# Minibinder mutants against Stichopus japonicus branched-chain-amino-acid transaminase

Target sequence: MFGKNFSDHMFEVQWSKESGWEEPRIAPLHNLSLHPAATSLQYAIELFEGMKAFRGVDGKIRMFRPHHNMKRMRRSAKRAGLPTFDCDEFARCIAKLMCVDRDWVPKSLTSSMYIRPTLISTEPSIGVLPPIKPSSMSLLALSVPISHLEDSPRSPSWPTMSI

Starting minibinder: MSLDDELFKIMFKLEEELQKTKDKEERAKLFAKFIRDVVNEFRKHGYSDEEIKEELIEFLSDYADELKDIFQ

Predicted starting complex, target first:
């Protein structure tokens, strides 16, 4: 089933203006709990990326162009006035997620693991204008195996256009 | 098919071909073809020559250790 067969775990870490980035964690995949007035819902204060991990012919799991995706996501965050993150640290967290879900990473030459890093604004706020500075955010990543013979999820189109 | 999907296919093809030979000359030819294929794919997606140069430097930096093994 294309794009709906999610792996067992997800990465998450919270950010707040008061404490900065909190402790990252890898947890079983779960639904988010958002206030209906969360500014991601009210003002589309969110962005995401698309990354790939694959199993090489030697059996090792590798990420494809991780520095590119992380730098692009950080640039998007900076342009949107959102908190930025250390690209190397986030890439290492995603690599750890792939280690935890290693049995999900396809061995096929025509398949890979698609990883969706996502940053969303979580503070509840409704007003005349969007908040100028964020108060709280969630940084997430989840993954799903994909076949390259089928359409993969498209590169980010809407966060790029909205920034 | 997205640029990232096409680049992934090109890279995986290179990995597959490198497993078939340890000859340094053949590996150099495989790498040269890989670079050409990557550049052509960027051009198909509208990248300028300057943008392609920047992307190639970043790409090669990500895989520096693996690339050293090709030419050992």
């Amino acid at each position: 089933m294309f794009g709906k067969n999610f792996s067992d775990h997800m990465f998450e870490v919270q950010w707040s203006k008061e404490s900065g980035w909190e402790e990252p964690r890898i947890a079983p995949l779960h639904n988010l709990s958002l206030h209906p007035a969360a500014t991601s819902l009210q003002y589309a204060i969110e962005l995401f990326e698309g990354m790939k991990a694959f199993r090489g012919v030697d059996g090792k799991i590798r990420m494809f162009r991780p520095h590119h995706n992380m730098k692009r996501m950080r640039r998007s965050a900076k342009r949107a006035g959102l908190p930025t993150f250390d690209c190397d640290e986030f890439a290492r967290c995603i690599a750890k997620l792939m280690c935890v879900d290693r049995d999900w990473v396809p061995k096929s030459l025509t398949s890979s693991m698609y990883i969706r890093p996502t940053l969303i604004s979580t503070e509840p706020s409704i007003g005349v204008l969007p908040p100028i500075k964020p108060s709280s955010m969630s940084l997430l990543a989840l993954s799903v195996p994909i076949s390259h013979l089928e359409d993969s999820p498209r590169s980010p189109s809407w966060p790029t256009m909205s920034i | 098919m997205s640029l990232d999907d096409e680049l992934f296919k090109i890279m995986f093809k290179l990995e597959e071909e490198l497993q078939k030979t340890k000859d340094k000359e053949e590996r150099a030819k495989l790498f040269a073809k890989f670079i050409r294929d990557v550049v052509n794919e960027f051009r198909k997606h509208g990248y300028s020559d300057e943008e392609i140069k920047e992307e190639l430097i970043e790409f090669l930096s990500d895989y520096a250790d693996e690339l050293k093994d090709i030419f050992q």

All structures and binding effects here are computed, not measured, and may be mistaken.

## F12Q

F12 lies in the binder's first helix. Its contacts are unknown, as the starting design has no reliable pose. The model says F12Q strengthens the interface. Q12 hydrogen-bonds to the backbone of target loop residue L109, which a phenyl ring cannot do, and this may help settle the binder. The mutant becomes the current lead.

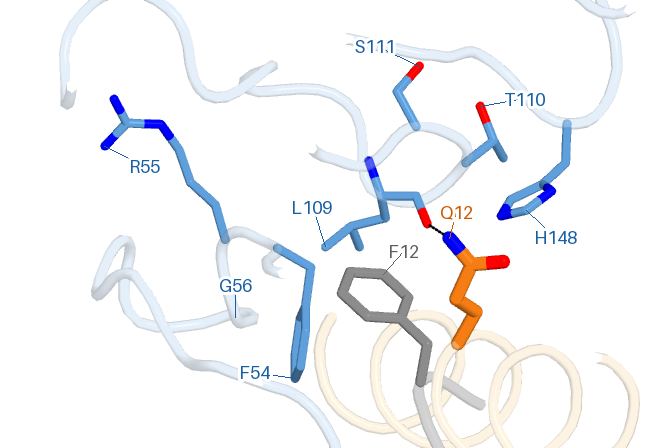
F12Q near target L109, T110 and S111, with the old side chain gray, the new one orange and target residues blue. Each close-up shows one of several predicted models, with close polar atoms joined by dashes; the description keeps to bonds found in a majority of the models.

## F8T

F8, one turn earlier, packs against target K52, F54, F64 and S112. When F8T is introduced into the current lead, predicted binding declines sharply. No reliable pose remains. Threonine is probably too small and polar to fill this partly aromatic site.

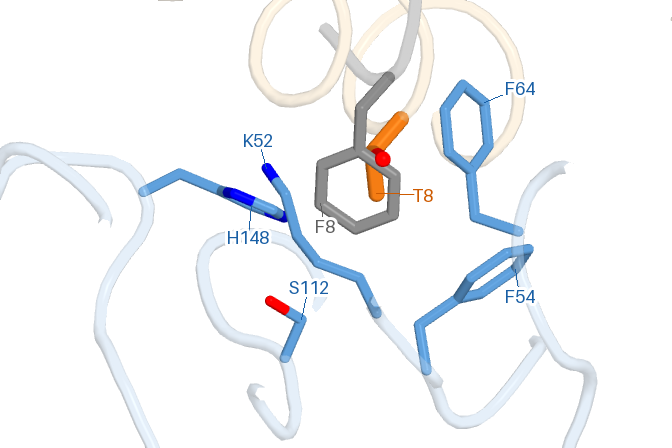
F8T beside target K52, F54, F64 and S112.

## E15D

E15, in the first helix, rests on target F54 and hydrogen-bonds to the backbone of target V57. It would seem that E15D leaves predicted affinity lower. The model cannot place this mutant with confidence. Aspartate keeps the charge but is one carbon shorter, so reach probably matters here.

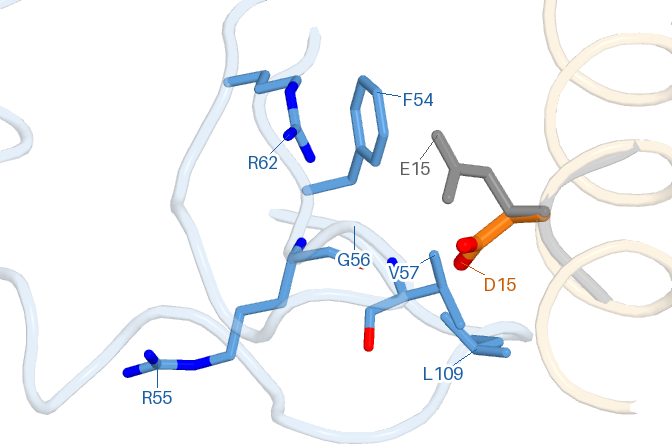
E15D near target F54, G56 and V57, with the mutant laid onto the earlier design's pose.

## F8D

Binder F8 is mutated again, at its contact with target K52, F54, F64 and S112. The predicted binding outlook for F8D is strongly negative. The pose again becomes uncertain, even though an acid could in principle pair with target K52. Both substitutions suggest a need for nonpolar bulk.

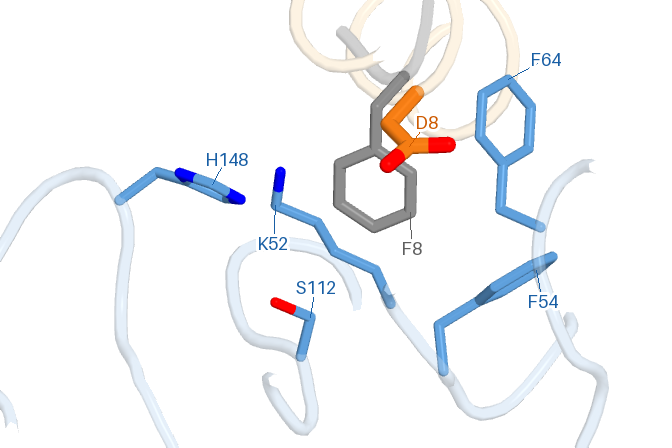
F8D near target K52, F54 and F64, with the mutant laid onto the earlier design's pose.

## M11V

M11, in the first helix, packs against target F64. M11V is expected to leave affinity about intact. V11 touches both target F54 and F64. Binder D65 gains a salt bridge to target K60, while binder D4, D62 and Y63 lose hydrogen bonds to the target. Gains and losses may cancel, and M11 stays.

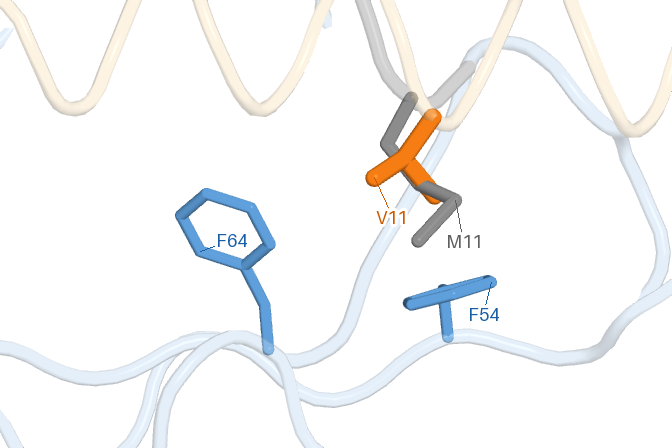
M11V beside target F54 and F64.

## D62E

D62, in the third helix, packs on target P66 and hydrogen-bonds to target H67. D62E renders the binder more potent in the prediction. E62 keeps both contacts, so they alone do not explain the gain. The longer acid may let the binder sit differently: its Q12, E15 and Y63 gain packing on target T110, V57 and F54, respectively, while its Q19 and F59 lose some. D62E joins the current lead.

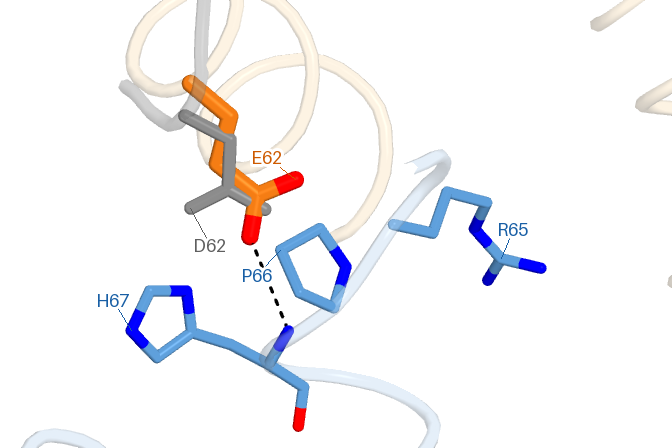
D62E beside target R65, P66 and H67.

## Q19Y

Q19, late in the first helix, lies against target L109. The model says Q19Y weakens the interface. Y19 packs on target V57 instead. Binder E15 gains a salt bridge to target R62, but binder L7, K9 and Q12 lose packing. The bulky ring may displace the helix, and Q19 is retained.

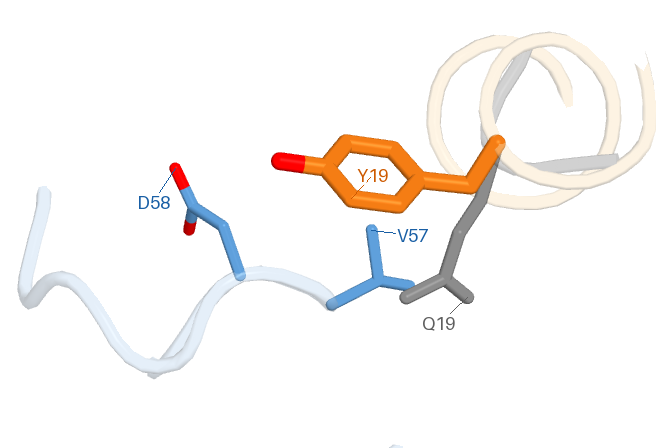
Q19Y near target V57 and D58, with the old binder laid onto the new pose.

## Q12T

In the current lead, Q12 hydrogen-bonds to the backbone of target L109 and S111 and packs on T110 between them. With Q12T introduced, computed binding declines. T12 packs on target L109 but makes neither hydrogen bond. Polarity alone seems insufficient without the reach of glutamine's amide.

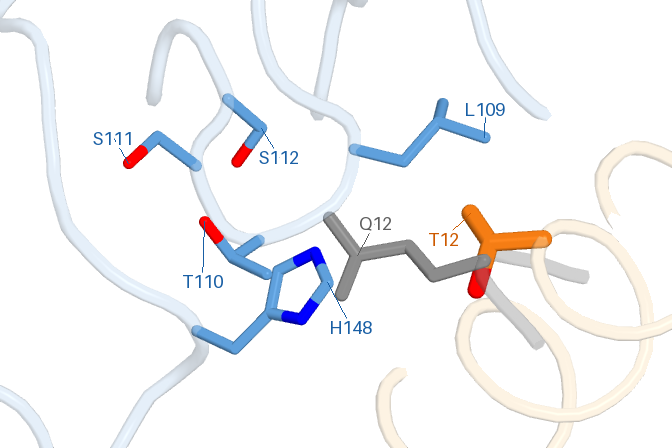
Q12T beside target L109, T110 and S111.

## E66M

E66, in the third helix, packs against and forms a salt bridge with target R62, but also sits near the like charge of target D58. It would seem that E66M leaves predicted affinity higher. M66 only grazes target R62, while binder D65 gains a salt bridge to target K60. Relief of the repulsion probably outweighs the lost charge pair. E66M is carried forward.

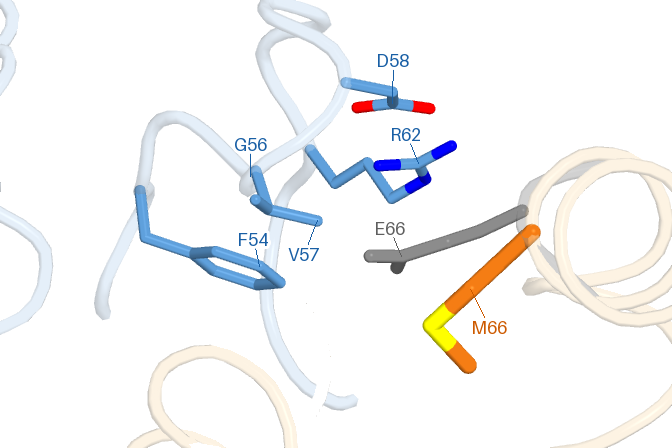
E66M near target D58 and R62.

## D69G

Binder D69, a turn further along, also sits near the negative charge of target D58. The predicted binding outlook for D69G is roughly neutral. G69 makes no lasting target contact. The repulsion may be mild here, or glycine's poor helix-forming tendency may offset the relief. D69 stays.

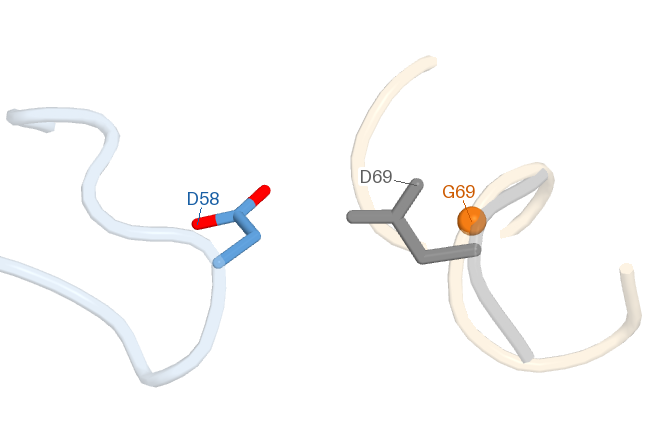
D69G near target D58.

## L18V

L18, in the first helix, just brushes target V57. L18V is expected to lower affinity substantially. V18 has no persistent target contact, and binder L7, E62 and Y63 also lose interactions. So light a contact hardly explains the drop. Valine, shorter and less suited to helices, may disturb the binder's own packing.

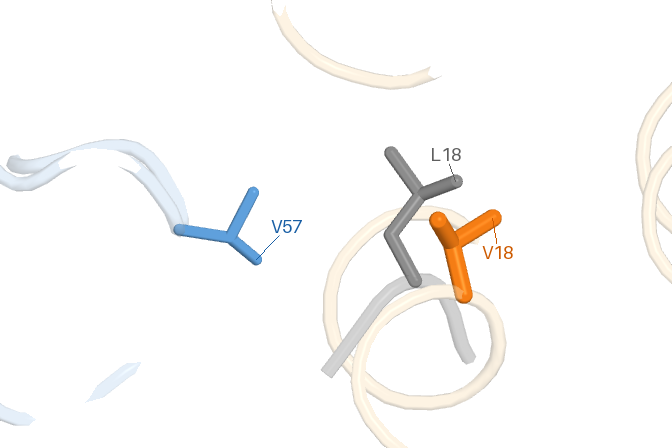
L18V near target V57.

## Y63I

Y63, in the third helix, packs on target R62 and F64 and hydrogen-bonds to the backbone of target M63 and R65. Y63I renders the binder less potent in the model. I63 holds none of these contacts. Isoleucine lacks both the ring and the hydroxyl, and either loss could contribute.

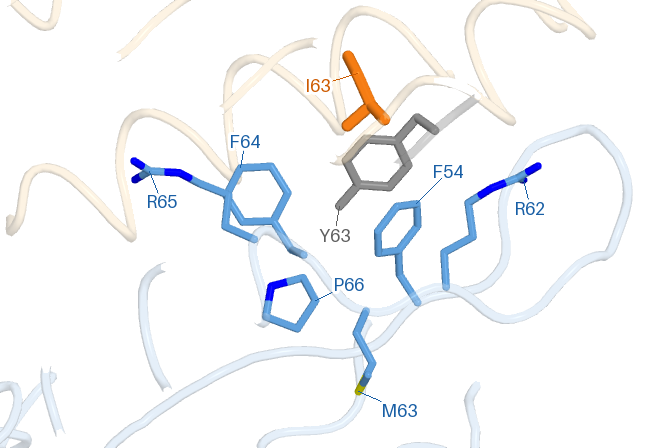
Y63I beside target R62, M63, F64 and R65.

## M66Q

Binder M66 makes only glancing contact with target R62. The model says M66Q leaves the interface essentially intact. Q66 packs on target R62. Two uncharged residues faring alike suggests that the earlier gain comes from removing the acid. M66 remains in the current lead.

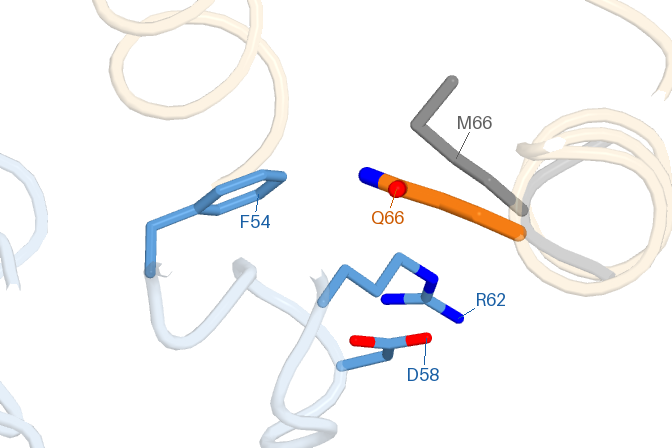
M66Q near target F54, D58 and R62.

## D4G

D4, early in the first helix, forms salt bridges with target R65 and R72 and a hydrogen bond with target H68. When D4G enters the current lead, predicted binding falls steeply. G4 only skims target F64 and R65, and binder E58 loses its salt bridge to target K71. The carboxylate likely anchors the helix to this basic patch, and glycine may also loosen the helix itself.

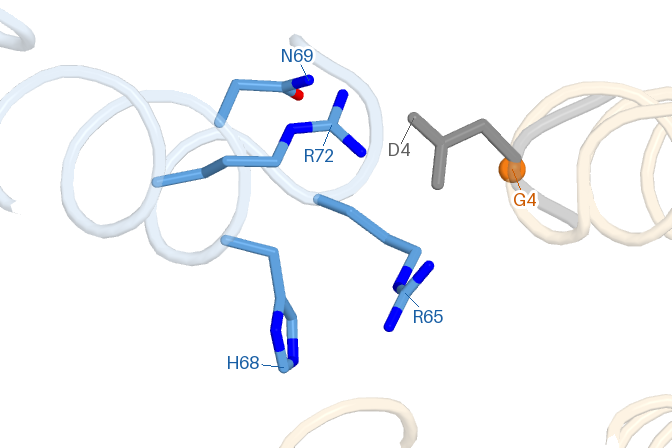
D4G near target R65, H68 and R72.

## F59M

F59, in the third helix, makes light contact with target F64. It would seem that F59M leaves computed affinity higher. M59 packs on both target F64 and R65. Its flexible chain may fit between them better than a rigid ring, although F59 makes these contacts in some weaker mutants too. F59M joins the current lead.

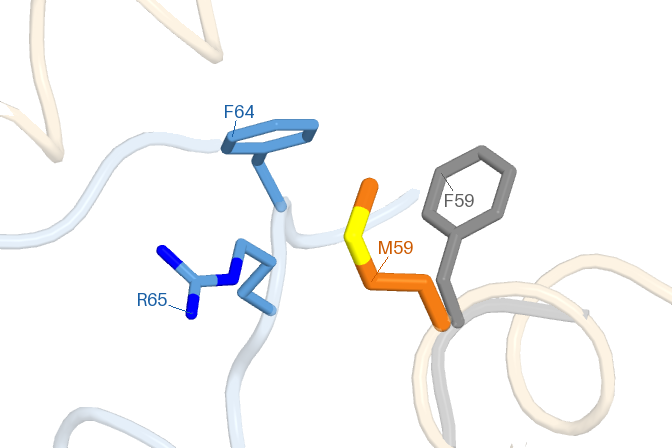
F59M beside target F64 and R65.

## E55N

E55, a turn earlier, forms a salt bridge with target R65. The predicted binding outlook for E55N is about neutral. N55 hydrogen-bonds to the same arginine, so a polar partner seems sufficient even without a charge. E55 is kept.

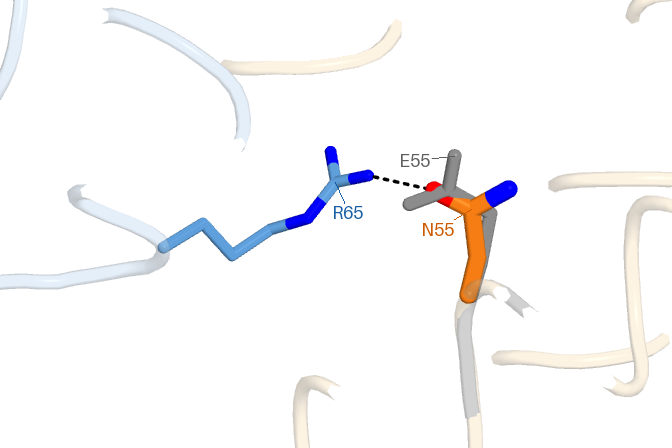
E55N beside target R65.

## M11I

Binder M11 now packs on both target F54 and F64. M11I is expected to lower affinity. I11 touches the same rings, while binder E62 loses its hydrogen bond to the backbone of target H67. Since valine, also branched, is tolerated in an earlier lead, the cause is unclear. Isoleucine's extra bulk or the changed background may matter.

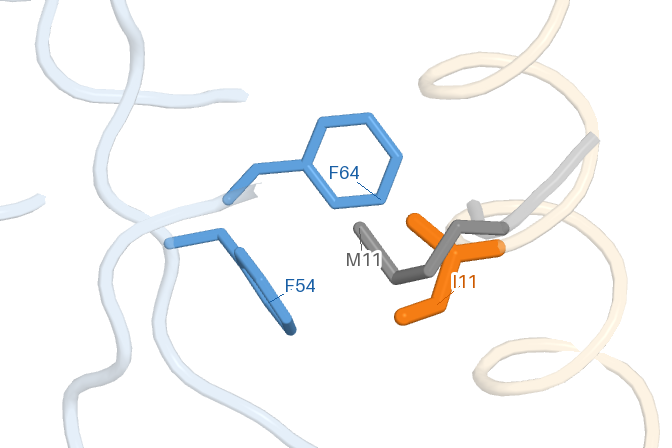
M11I beside target F54 and F64.

## F71L

F71, near the end of the third helix, has no consistent target contact. F71L renders the binder neither more nor less potent in the prediction. L71 also stays clear of the target, which likely explains the indifference. The current lead keeps F71.

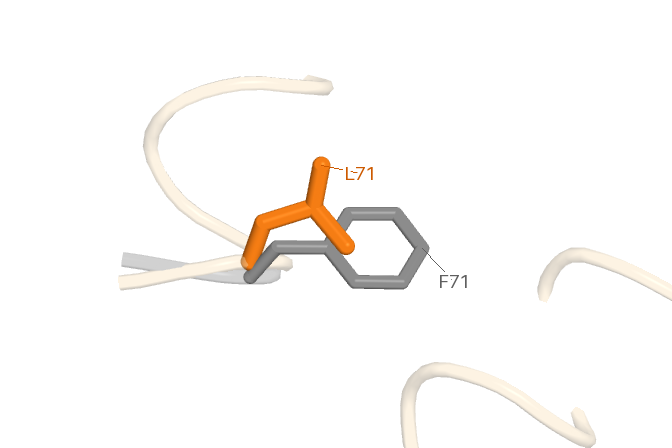
F71L, with no target residue close enough to draw.

## F42Y

F42, in the second helix, just reaches target R65. The model says F42Y weakens the interface. Y42 hydrogen-bonds to target R65, but binder M59 loses its packing on target F64. The new bond may cost more in packing than it returns, and F42 stays.

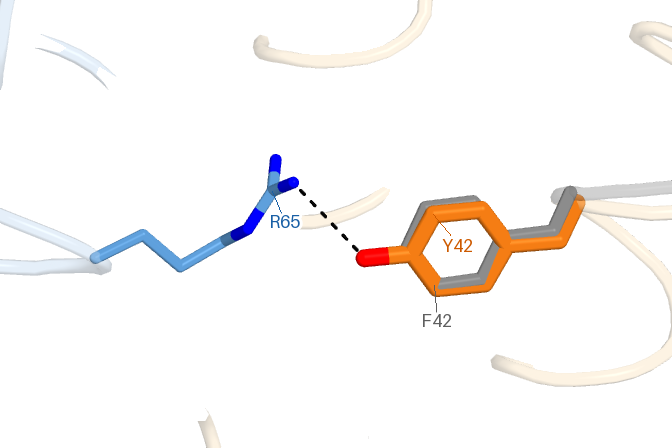
F42Y beside target R65.

## Final design

The best design carries F12Q/F59M/D62E/E66M. It is predicted to bind far better than the start, with a confidently modelled interface.

Final sequence: MSLDDELFKIMQKLEEELQKTKDKEERAKLFAKFIRDVVNEFRKHGYSDEEIKEELIEMLSEYADMLKDIFQ

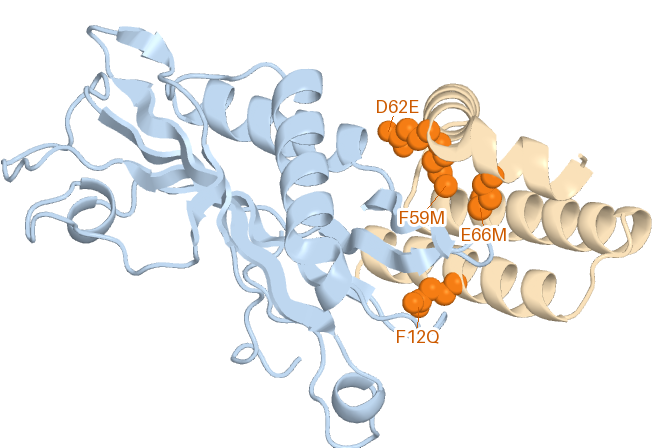
The final complex, with the target pale blue, the binder pale orange and side chains that differ from the start as orange spheres.

## What the predictions favor

The binder's first and third helices carry the interface. Around target F54 and F64, the predictions favor an aromatic ring at binder position 8, methionine at 11 and 59, and tyrosine at 63, which also hydrogen-bonds to the target backbone.

Polar contacts appear to need reach. Binder Q12 meets the backbone of target L109 and S111, binder E15 meets that of target V57, and binder E62 engages target H67, each outdoing a shorter replacement or predecessor. The predictions also favor an acid at binder position 4, facing target R65 and R72, and an uncharged residue at 66, near target D58. Binder positions 55, 69 and 71 tolerate the substitutions tried.

The changes to avoid in the binder are small polar residues at 8, glycine at 4, valine at 18, isoleucine at 11 or 63, and tyrosine at 19 or 42. An added hydrogen bond can still accompany weaker predicted binding when packing is lost elsewhere.